Mutating a nanobody against a Vibrio aestuarianus DUF1330 protein

The target was a DUF1330 domain-containing protein from Vibrio aestuarianus, possibly just one domain of it. The site spanned strand residues (Y2, F4, H89 to I93, S95), a helical face (Q63, A66, E67, F70) and an acidic loop (E47 to D50)—but see the sequences first.

Let me give the positions against the full chains.

Target: MYEFLVGLEVSNDEVYSDYRSAMKPILKSFGGSFGFDFVVSEVLLSEVDDPINRVFTIRFPSQTAAEAFFSDSEYLKIKAQYFDASVSHTTIISSYEKAT

Starting nanobody: QVQLVESGGGSVQAGGSLRLSCAASGKTDSIKVFGWFRQAPGKEREGVAALWRKSGRTYYADSVKGRFTVSLDNAKNTVYLQMNSLKPEDTALYYCAALKAGLLGGLIPFLYDYWGQGTQVTVSA

The two are predicted to dock like this:
Amino acid sequence: MYEFLVGLEVSNDEVYSDYRSAMKPILKSFGGSFGFDFVVSEVLLSEVDDPINRVFTIRFPSQTAAEAFFSDSEYLKIKAQYFDASVSHTTIISSYEKAT
Amino acid sequence: QVQLVESGGGSVQAGGSLRLSCAASGKTDSIKVFGWFRQAPGKEREGVAALWRKSGRTYYADSVKGRFTVSLDNAKNTVYLQMNSLKPEDTALYYCAALKAGLLGGLIPFLYDYWGQGTQVTVSA
Repeated sequence: MYEFLVGLEVSNDEVYSDYRSAMKPILKSFGGSFGFDFVVSEVLLSEVDDPINRVFTIRFPSQTAAEAFFSDSEYLKIKAQYFDASVSHTTIISSYEKAT
Repeated sequence: QVQLVESGGGSVQAGGSLRLSCAASGKTDSIKVFGWFRQAPGKEREGVAALWRKSGRTYYADSVKGRFTVSLDNAKNTVYLQMNSLKPEDTALYYCAALKAGLLGGLIPFLYDYWGQGTQVTVSA
């Protein structure tokens, strides 16, 4: 399993919810899934200046599957329509191989 | 909406130096990280260096630490890679890349949003 730990600044909760609904079927078709998903009440310490109000893990069967998903033409349309309009900052906190 | 153009590649003998430039144009305000990547013939693309625009933080692949320096001229929207003590194994096509997201701890090519066309570096023994 290949996993990302991601922090976001979500600027529009409703549009971001539309993003999640639209992208989930495509994510599943690449074998991907979410793990943890948190709304952040307060950032106490951060290595970056960008705000973070949402934290989640997203995982794939392999790094190749992750690459295929993030470059998929239908996903990119959904990202442009919903994610880019609802997320003002993205921080990739970590990525790693995870034992299944 | 962001264009990246690399320059400064060429041929040099081992132990020599080269300085690569990457001029960024378009909607560059969205860029948080500049990265340098390279791909040798028959090998996968690998990360070389990254620079976080706001903080000035840098990150280097172990194979280039102490030899390569990434820097940014904000006034010119140009990122540089100073390559010293070059080795034949540094021979590759070098790419500039830009990332709208913050990235901690890694040089992961598929996360980068914008890519240049590459500039060739050849280091002879």

All structures and binding outcomes here came from computation, and none was measured. Numbering runs sequentially along each chain rather than following an antibody scheme.

Initially, the nanobody's K32 (CDR1) formed a salt bridge with target D50 and a hydrogen bond with H89. In CDR2, K54 lay against target D49 and R57 paired with E47. In CDR3, residues 101 to 104 ran along the target's T90 to I93 strand, F110 met target F4 and the helix, and L111 touched target F4 and I92. Each round mutated the best design so far and was compared with it.

Round 1. G102N, in CDR3, was predicted to boost binding greatly. Glycine had offered only backbone hydrogen bonds to target T90 and I92. Asparagine kept those, packed against target V48 and T91, and hydrogen-bonded to D50 and T91. Its short amide probably suited this polar spot between strand and loop. N102 was carried forward.

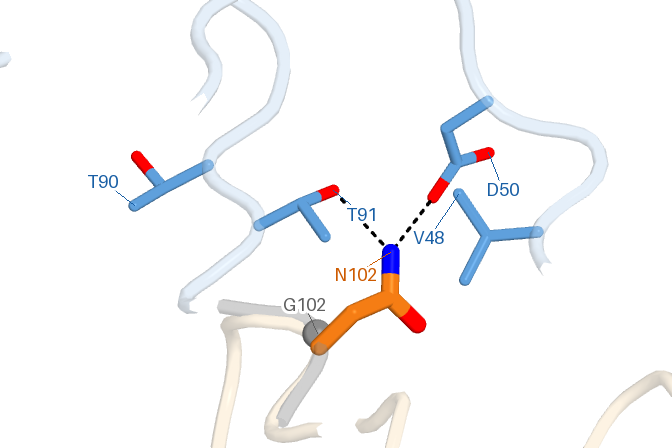
G102N beside target V48, D50, T90 and T91, with the old side chain gray, the new one orange and target residues blue. In every panel, a dashed line is a polar contact in that particular model; the text goes by what most predictions agree on, which may be fewer bonds.

Round 2. A101L and L104G, both in CDR3, sharply diminished predicted binding. L101 reached target I92 as well as T90, but G104 retained only its backbone bond to I92, giving up leucine's packing against V48, T91 and I93. Binder N102 also lost its hydrogen bond to target T91, and binder F110 left target A66. Stripping a hydrophobic side chain was a plausible cause, though neither mutation was tested alone.

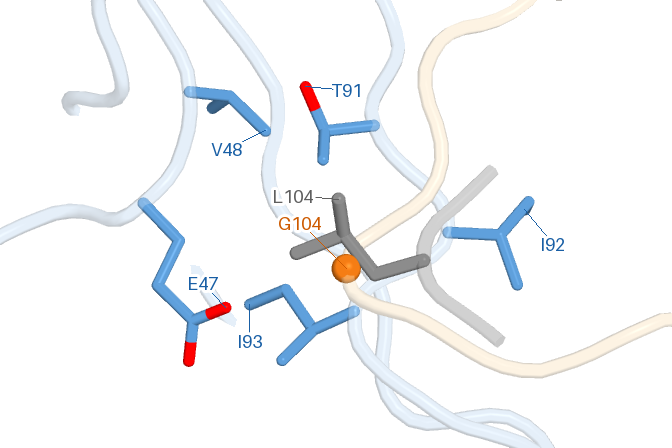
L104G with target E47, V48, T91, I92 and I93.

Round 3. With A101F and N102T, predicted binding fell steeply. F101 added contact with target I92, while binder L111 lost its own. T102 still bonded to target D50 and the strand backbone, but lacked the V48 contact and the side-chain bond to T91. Crowding around I92 and threonine's shorter reach could each have contributed.

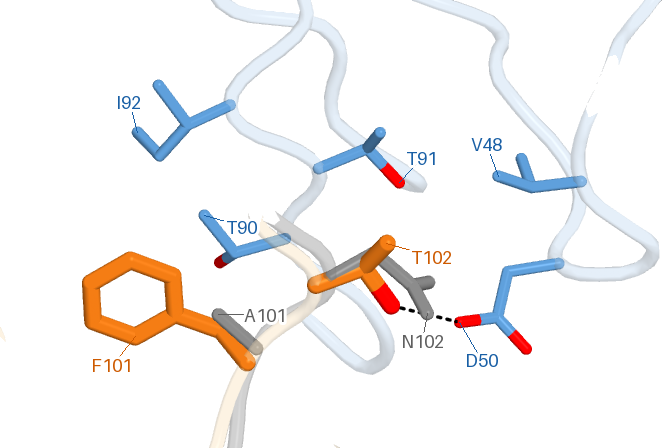
N102T and A101F with target V48, D50, T90, T91 and I92.

Round 4. N102V plus L103F was predicted to diminish binding. Valine preserved the backbone pairing and touched target T91, but it could not make side-chain hydrogen bonds to D50 or T91, and it missed V48. Next along CDR3, F103 rested on target I92 as leucine had, so the ring found no new partner.

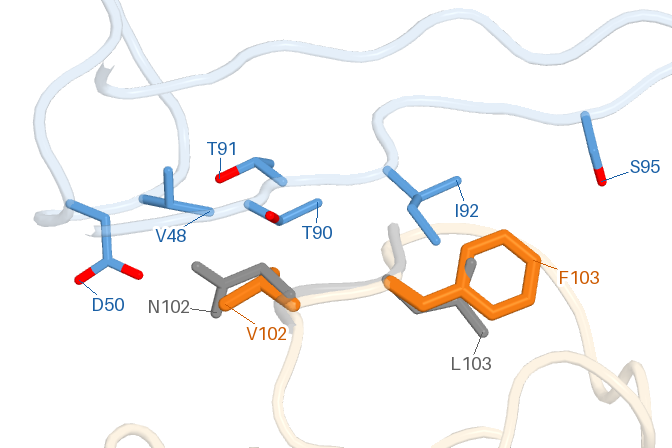
N102V and L103F with target V48, D50, T90, T91, I92 and S95.

Round 5. L103D alone diminished predicted binding. Aspartate still touched target I92, but a carboxylate is a poor match for a hydrocarbon side chain. The neighbouring binder N102 also lost its hydrogen bond to target T91, suggesting that position 103 helped hold the loop in place.

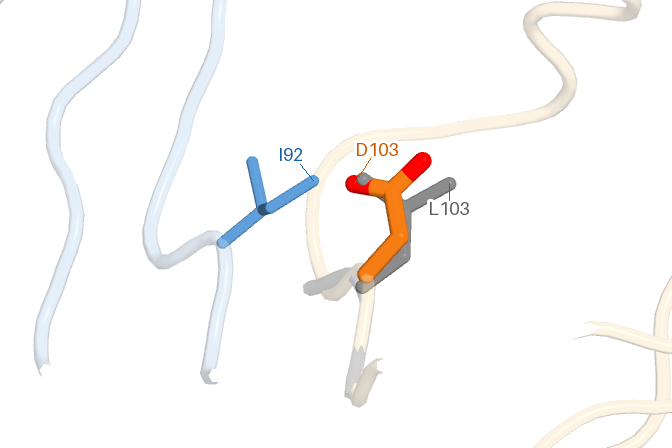
L103D against target I92.

Round 6. L103P and L111R, both in CDR3, were predicted to diminish binding severely. Proline only grazed target I92, and R111 left target F4 and I92 for L76. The nanobody shifted, and its D113 gained a salt bridge to target K79, while its N102 lost the V48 contact and side-chain bonds to D50 and T91. Either a constrained backbone or a charge on a hydrophobic patch might have displaced it.

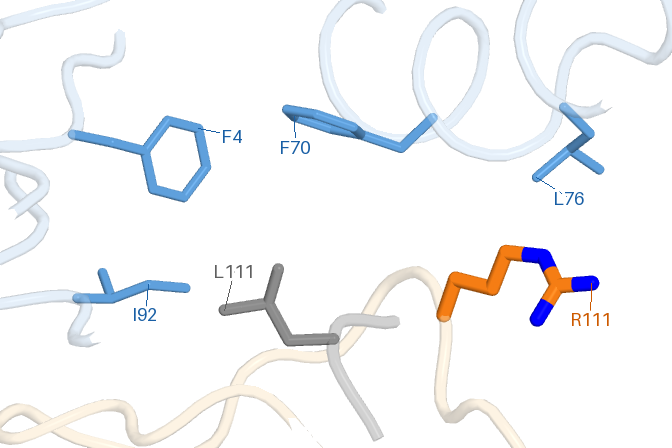
L111R with target F4, F70, L76 and I92.

Round 7. R57N in CDR2 and I108F in CDR3 together lowered predicted binding. N57 lost the salt bridge to target E47. F108 settled against target Y2, Q63 and S95, which isoleucine had only brushed. Elsewhere, binder K32 lost its bond to target H89, binder F110 left target Q63, and binder E44 came near the like-charged target E67. The added packing may have disturbed the surrounding fit.

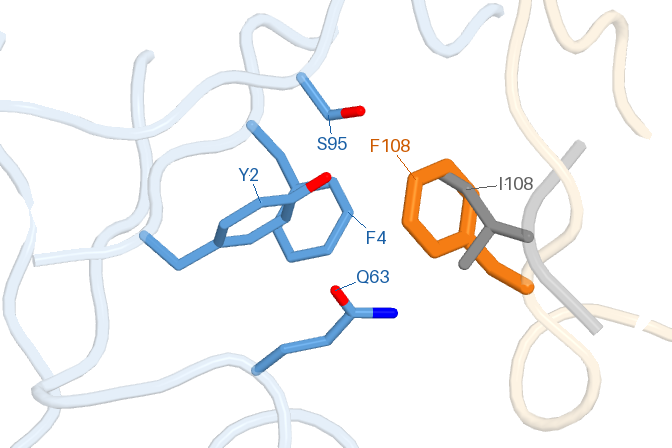
I108F with target Y2, F4, Q63 and S95.

Round 8. L103S caused a large drop in predicted binding. Serine stayed in contact with target I92, but binder N102 again lost its hydrogen bond to target T91. A small polar group presumably covered I92 less well than leucine, although the contacts did not explain why it fared worse than aspartate.

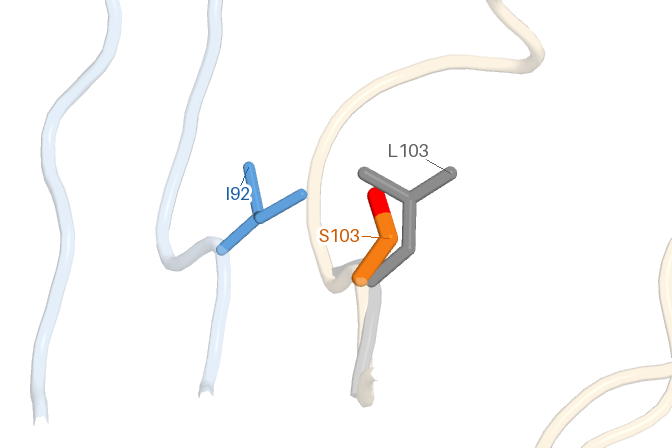
L103S against target I92.

Round 9. K32M with F110L was predicted to diminish binding drastically. The complex could not be placed reliably, so no new contacts could be read. The mutations removed both the lysine that bonded to target D50 and H89 and the ring that covered target F4, Q63, A66, E67 and F70. Either loss could have mattered.

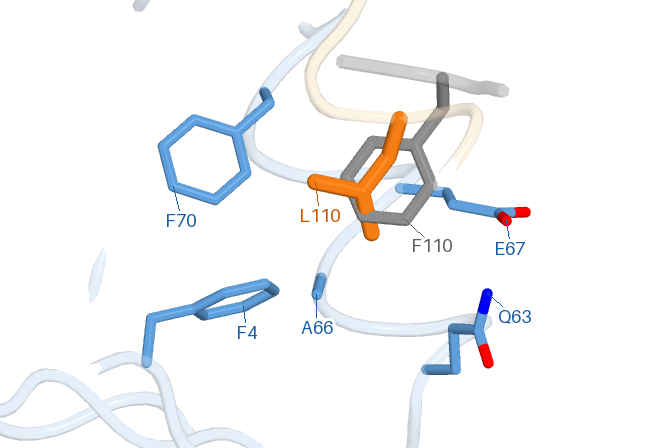
F110L with target F4, Q63, A66, E67 and F70.

Round 10. R57K and L111I diminished predicted binding. Despite its positive charge, K57 did not hold on to target E47. I111 kept target I92 but lost F4, perhaps because isoleucine branches nearer the backbone and presents a different shape from leucine.

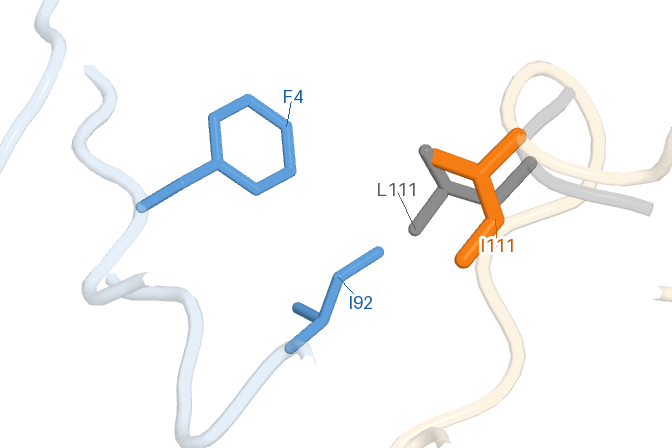
L111I with target F4 and I92.

Round 11. N102H was predicted to diminish binding substantially. Histidine kept the backbone pairing, packed against target V48, D50 and T91, and still hydrogen-bonded to D50. The side-chain bond to T91 was gone, however. Being polar was apparently not enough here, and the ring probably could not reproduce the amide's geometry.

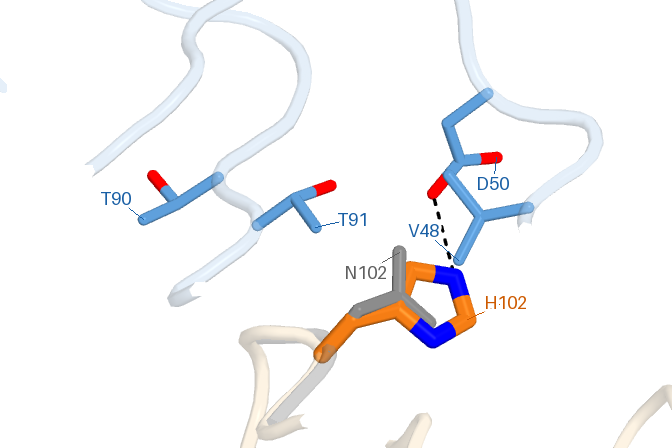
N102H with target V48, D50, T90 and T91.

Round 12. R57T left predicted binding essentially unchanged. Threonine made no lasting contact with the target, so the salt bridge to E47 seemed dispensable. That hinted that I108F and L111I were the costlier mutations in rounds 7 and 10, without isolating them. The best design so far kept R57.

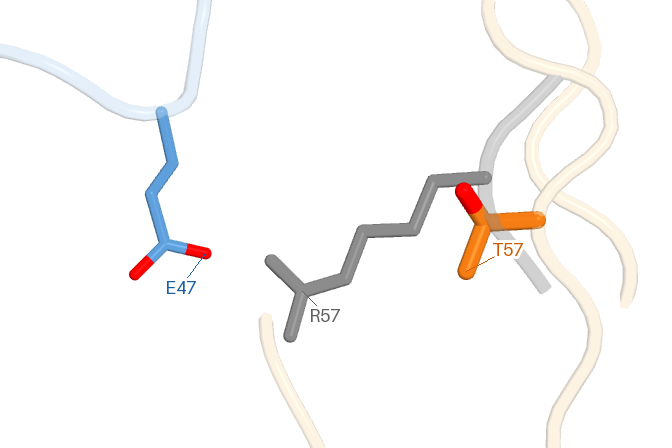
R57T near target E47.

Round 13. R57K paired with L104V reduced predicted binding. This time K57 maintained the salt bridge to target E47. V104 kept the backbone bond to target I92 and the packing on I93 but fell short of V48 and T91, and binder N102 lost its bond to T91. As with glycine, this suggested that position 104 needed reach.

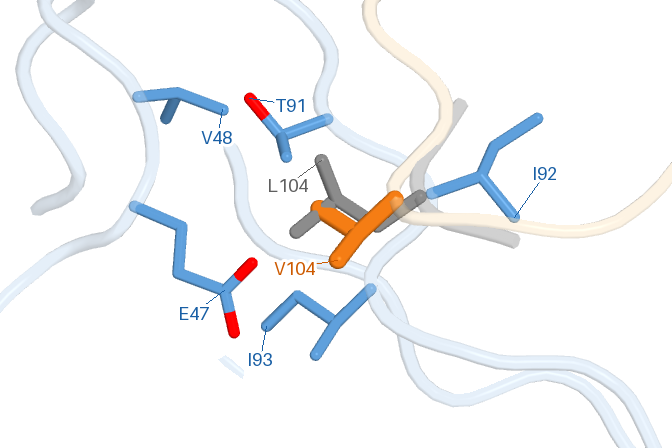
L104V with target E47, V48, T91, I92 and I93.

Round 14. For F110H with L111I, the prediction was greatly diminished binding. H110 still lay against target F4, A66, E67 and F70 but left Q63, and I111 again lost target F4. A smaller, more polar ring plausibly suited this largely hydrophobic patch less well, though the two effects could not be separated.

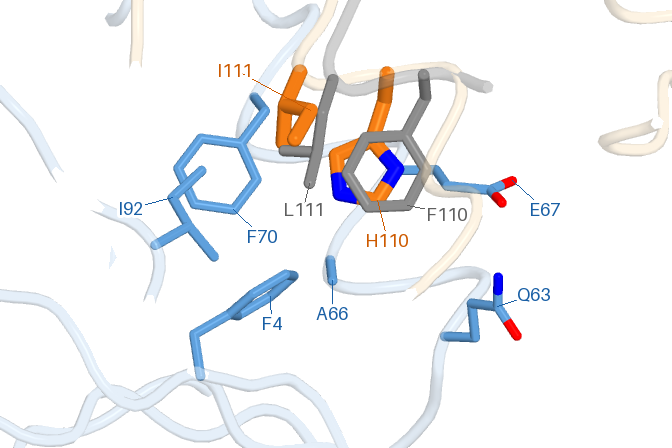
F110H and L111I with target F4, Q63, A66, E67, F70 and I92.

Round 15. L104M and F110W were predicted to boost binding. Methionine kept all of leucine's contacts and extended to target E47. Tryptophan covered target F4, A66, E67 and F70, though not Q63. A longer flexible chain or a broader ring may have filled the site better. Both mutations entered the best design so far.

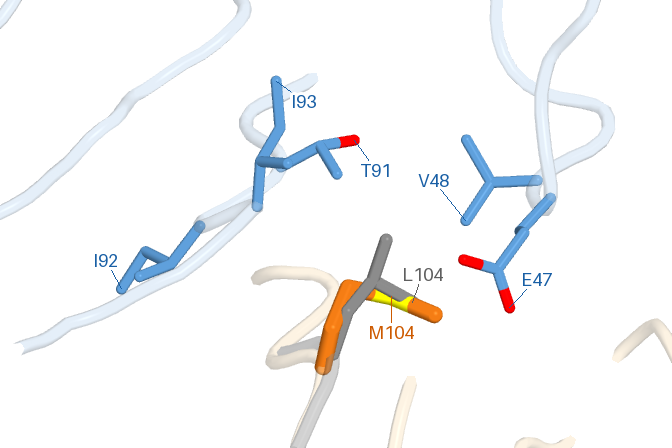
L104M with target E47, V48, T91, I92 and I93.

Round 16. K32N with N102H sharply diminished predicted binding. N32 replaced the salt bridge to target D50 with a neutral hydrogen bond and lost H89. H102 again lacked the side-chain bond to target T91, and binder K54 left target D49. Histidine had already been costly on its own, so the share due to K32N was unclear.

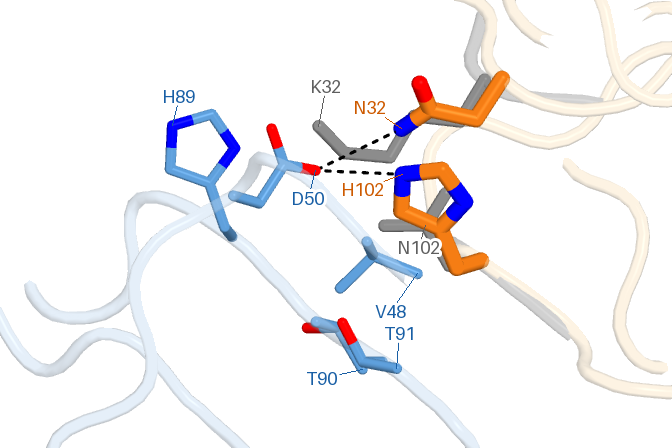
N102H and K32N with target V48, D50, H89, T90 and T91.

Round 17. W52L in CDR2, together with the reversion W110F, was predicted to boost binding. W52 had made no consistent target contact, and L52 just brushed target V48. F110 regained target Q63 and lost F70, while keeping F4, A66 and E67. Binder R57 now packed against target E47, which binder M104 left. These modest shifts did not clearly explain the gain, but both mutations were kept.

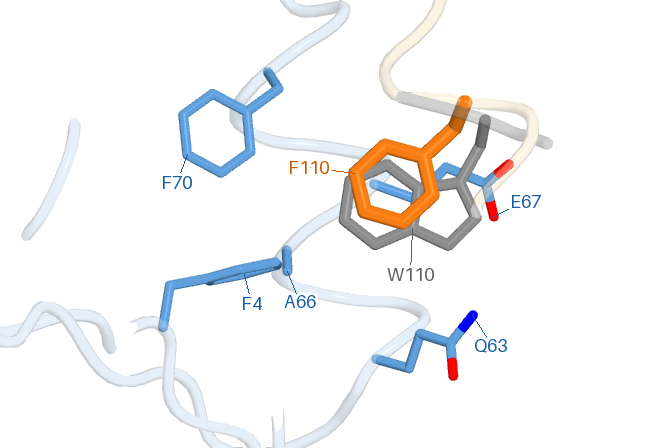
W110F with target F4, Q63, A66, E67 and F70.

Round 18. I108N diminished predicted binding. Isoleucine had only skimmed target Y2 and S95, whereas asparagine hydrogen-bonded to Y2. The contacts alone did not account for the decline, although the new bond may not have repaid the cost of removing water from the amide.

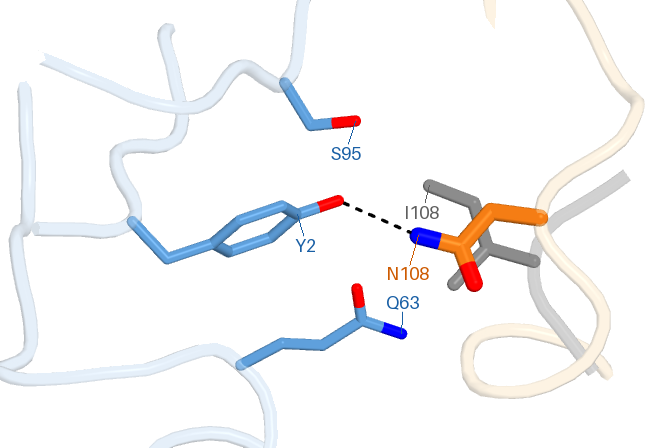
I108N with target Y2, Q63 and S95.

The best design overall came from round 17 and differed from the start by W52L, G102N and L104M. It was predicted to bind far better than the starting nanobody, with a confidently modelled interface.

Final nanobody: QVQLVESGGGSVQAGGSLRLSCAASGKTDSIKVFGWFRQAPGKEREGVAALLRKSGRTYYADSVKGRFTVSLDNAKNTVYLQMNSLKPEDTALYYCAALKANLMGGLIPFLYDYWGQGTQVTVSA

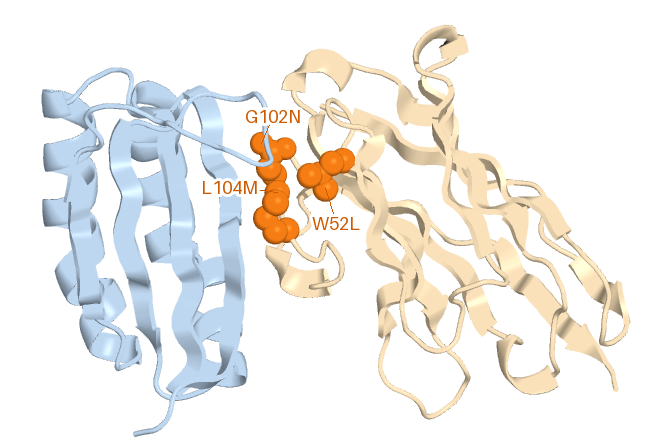
The whole final complex, with the target pale blue, the binder pale orange and side chains that differ from the start as orange spheres.

The predictions favored a CDR3 that paired its backbone with target T90 and I92 through binder positions 102 and 104. Asparagine at 102 gave the clearest gain, hydrogen-bonding to target D50 and T91 in a way no other residue tried there matched. Around it, they favored leucine at 103 against target I92 and a long hydrophobic chain at 104 reaching V48 and I93. Phenylalanine or tryptophan at 110 suited target F4 and the helix, with leucine at 111 bridging F4 and I92.

At the acidic loop, the favored design kept binder K32 and K54 paired with target D50, though neither was tested alone, while R57 appeared optional. The predictions argued against polar residues at 103 and asparagine at 108. On weaker evidence from paired mutations, they also disfavored bulk at 101 or 108, proline at 103, short side chains at 104, and replacing leucine at 111.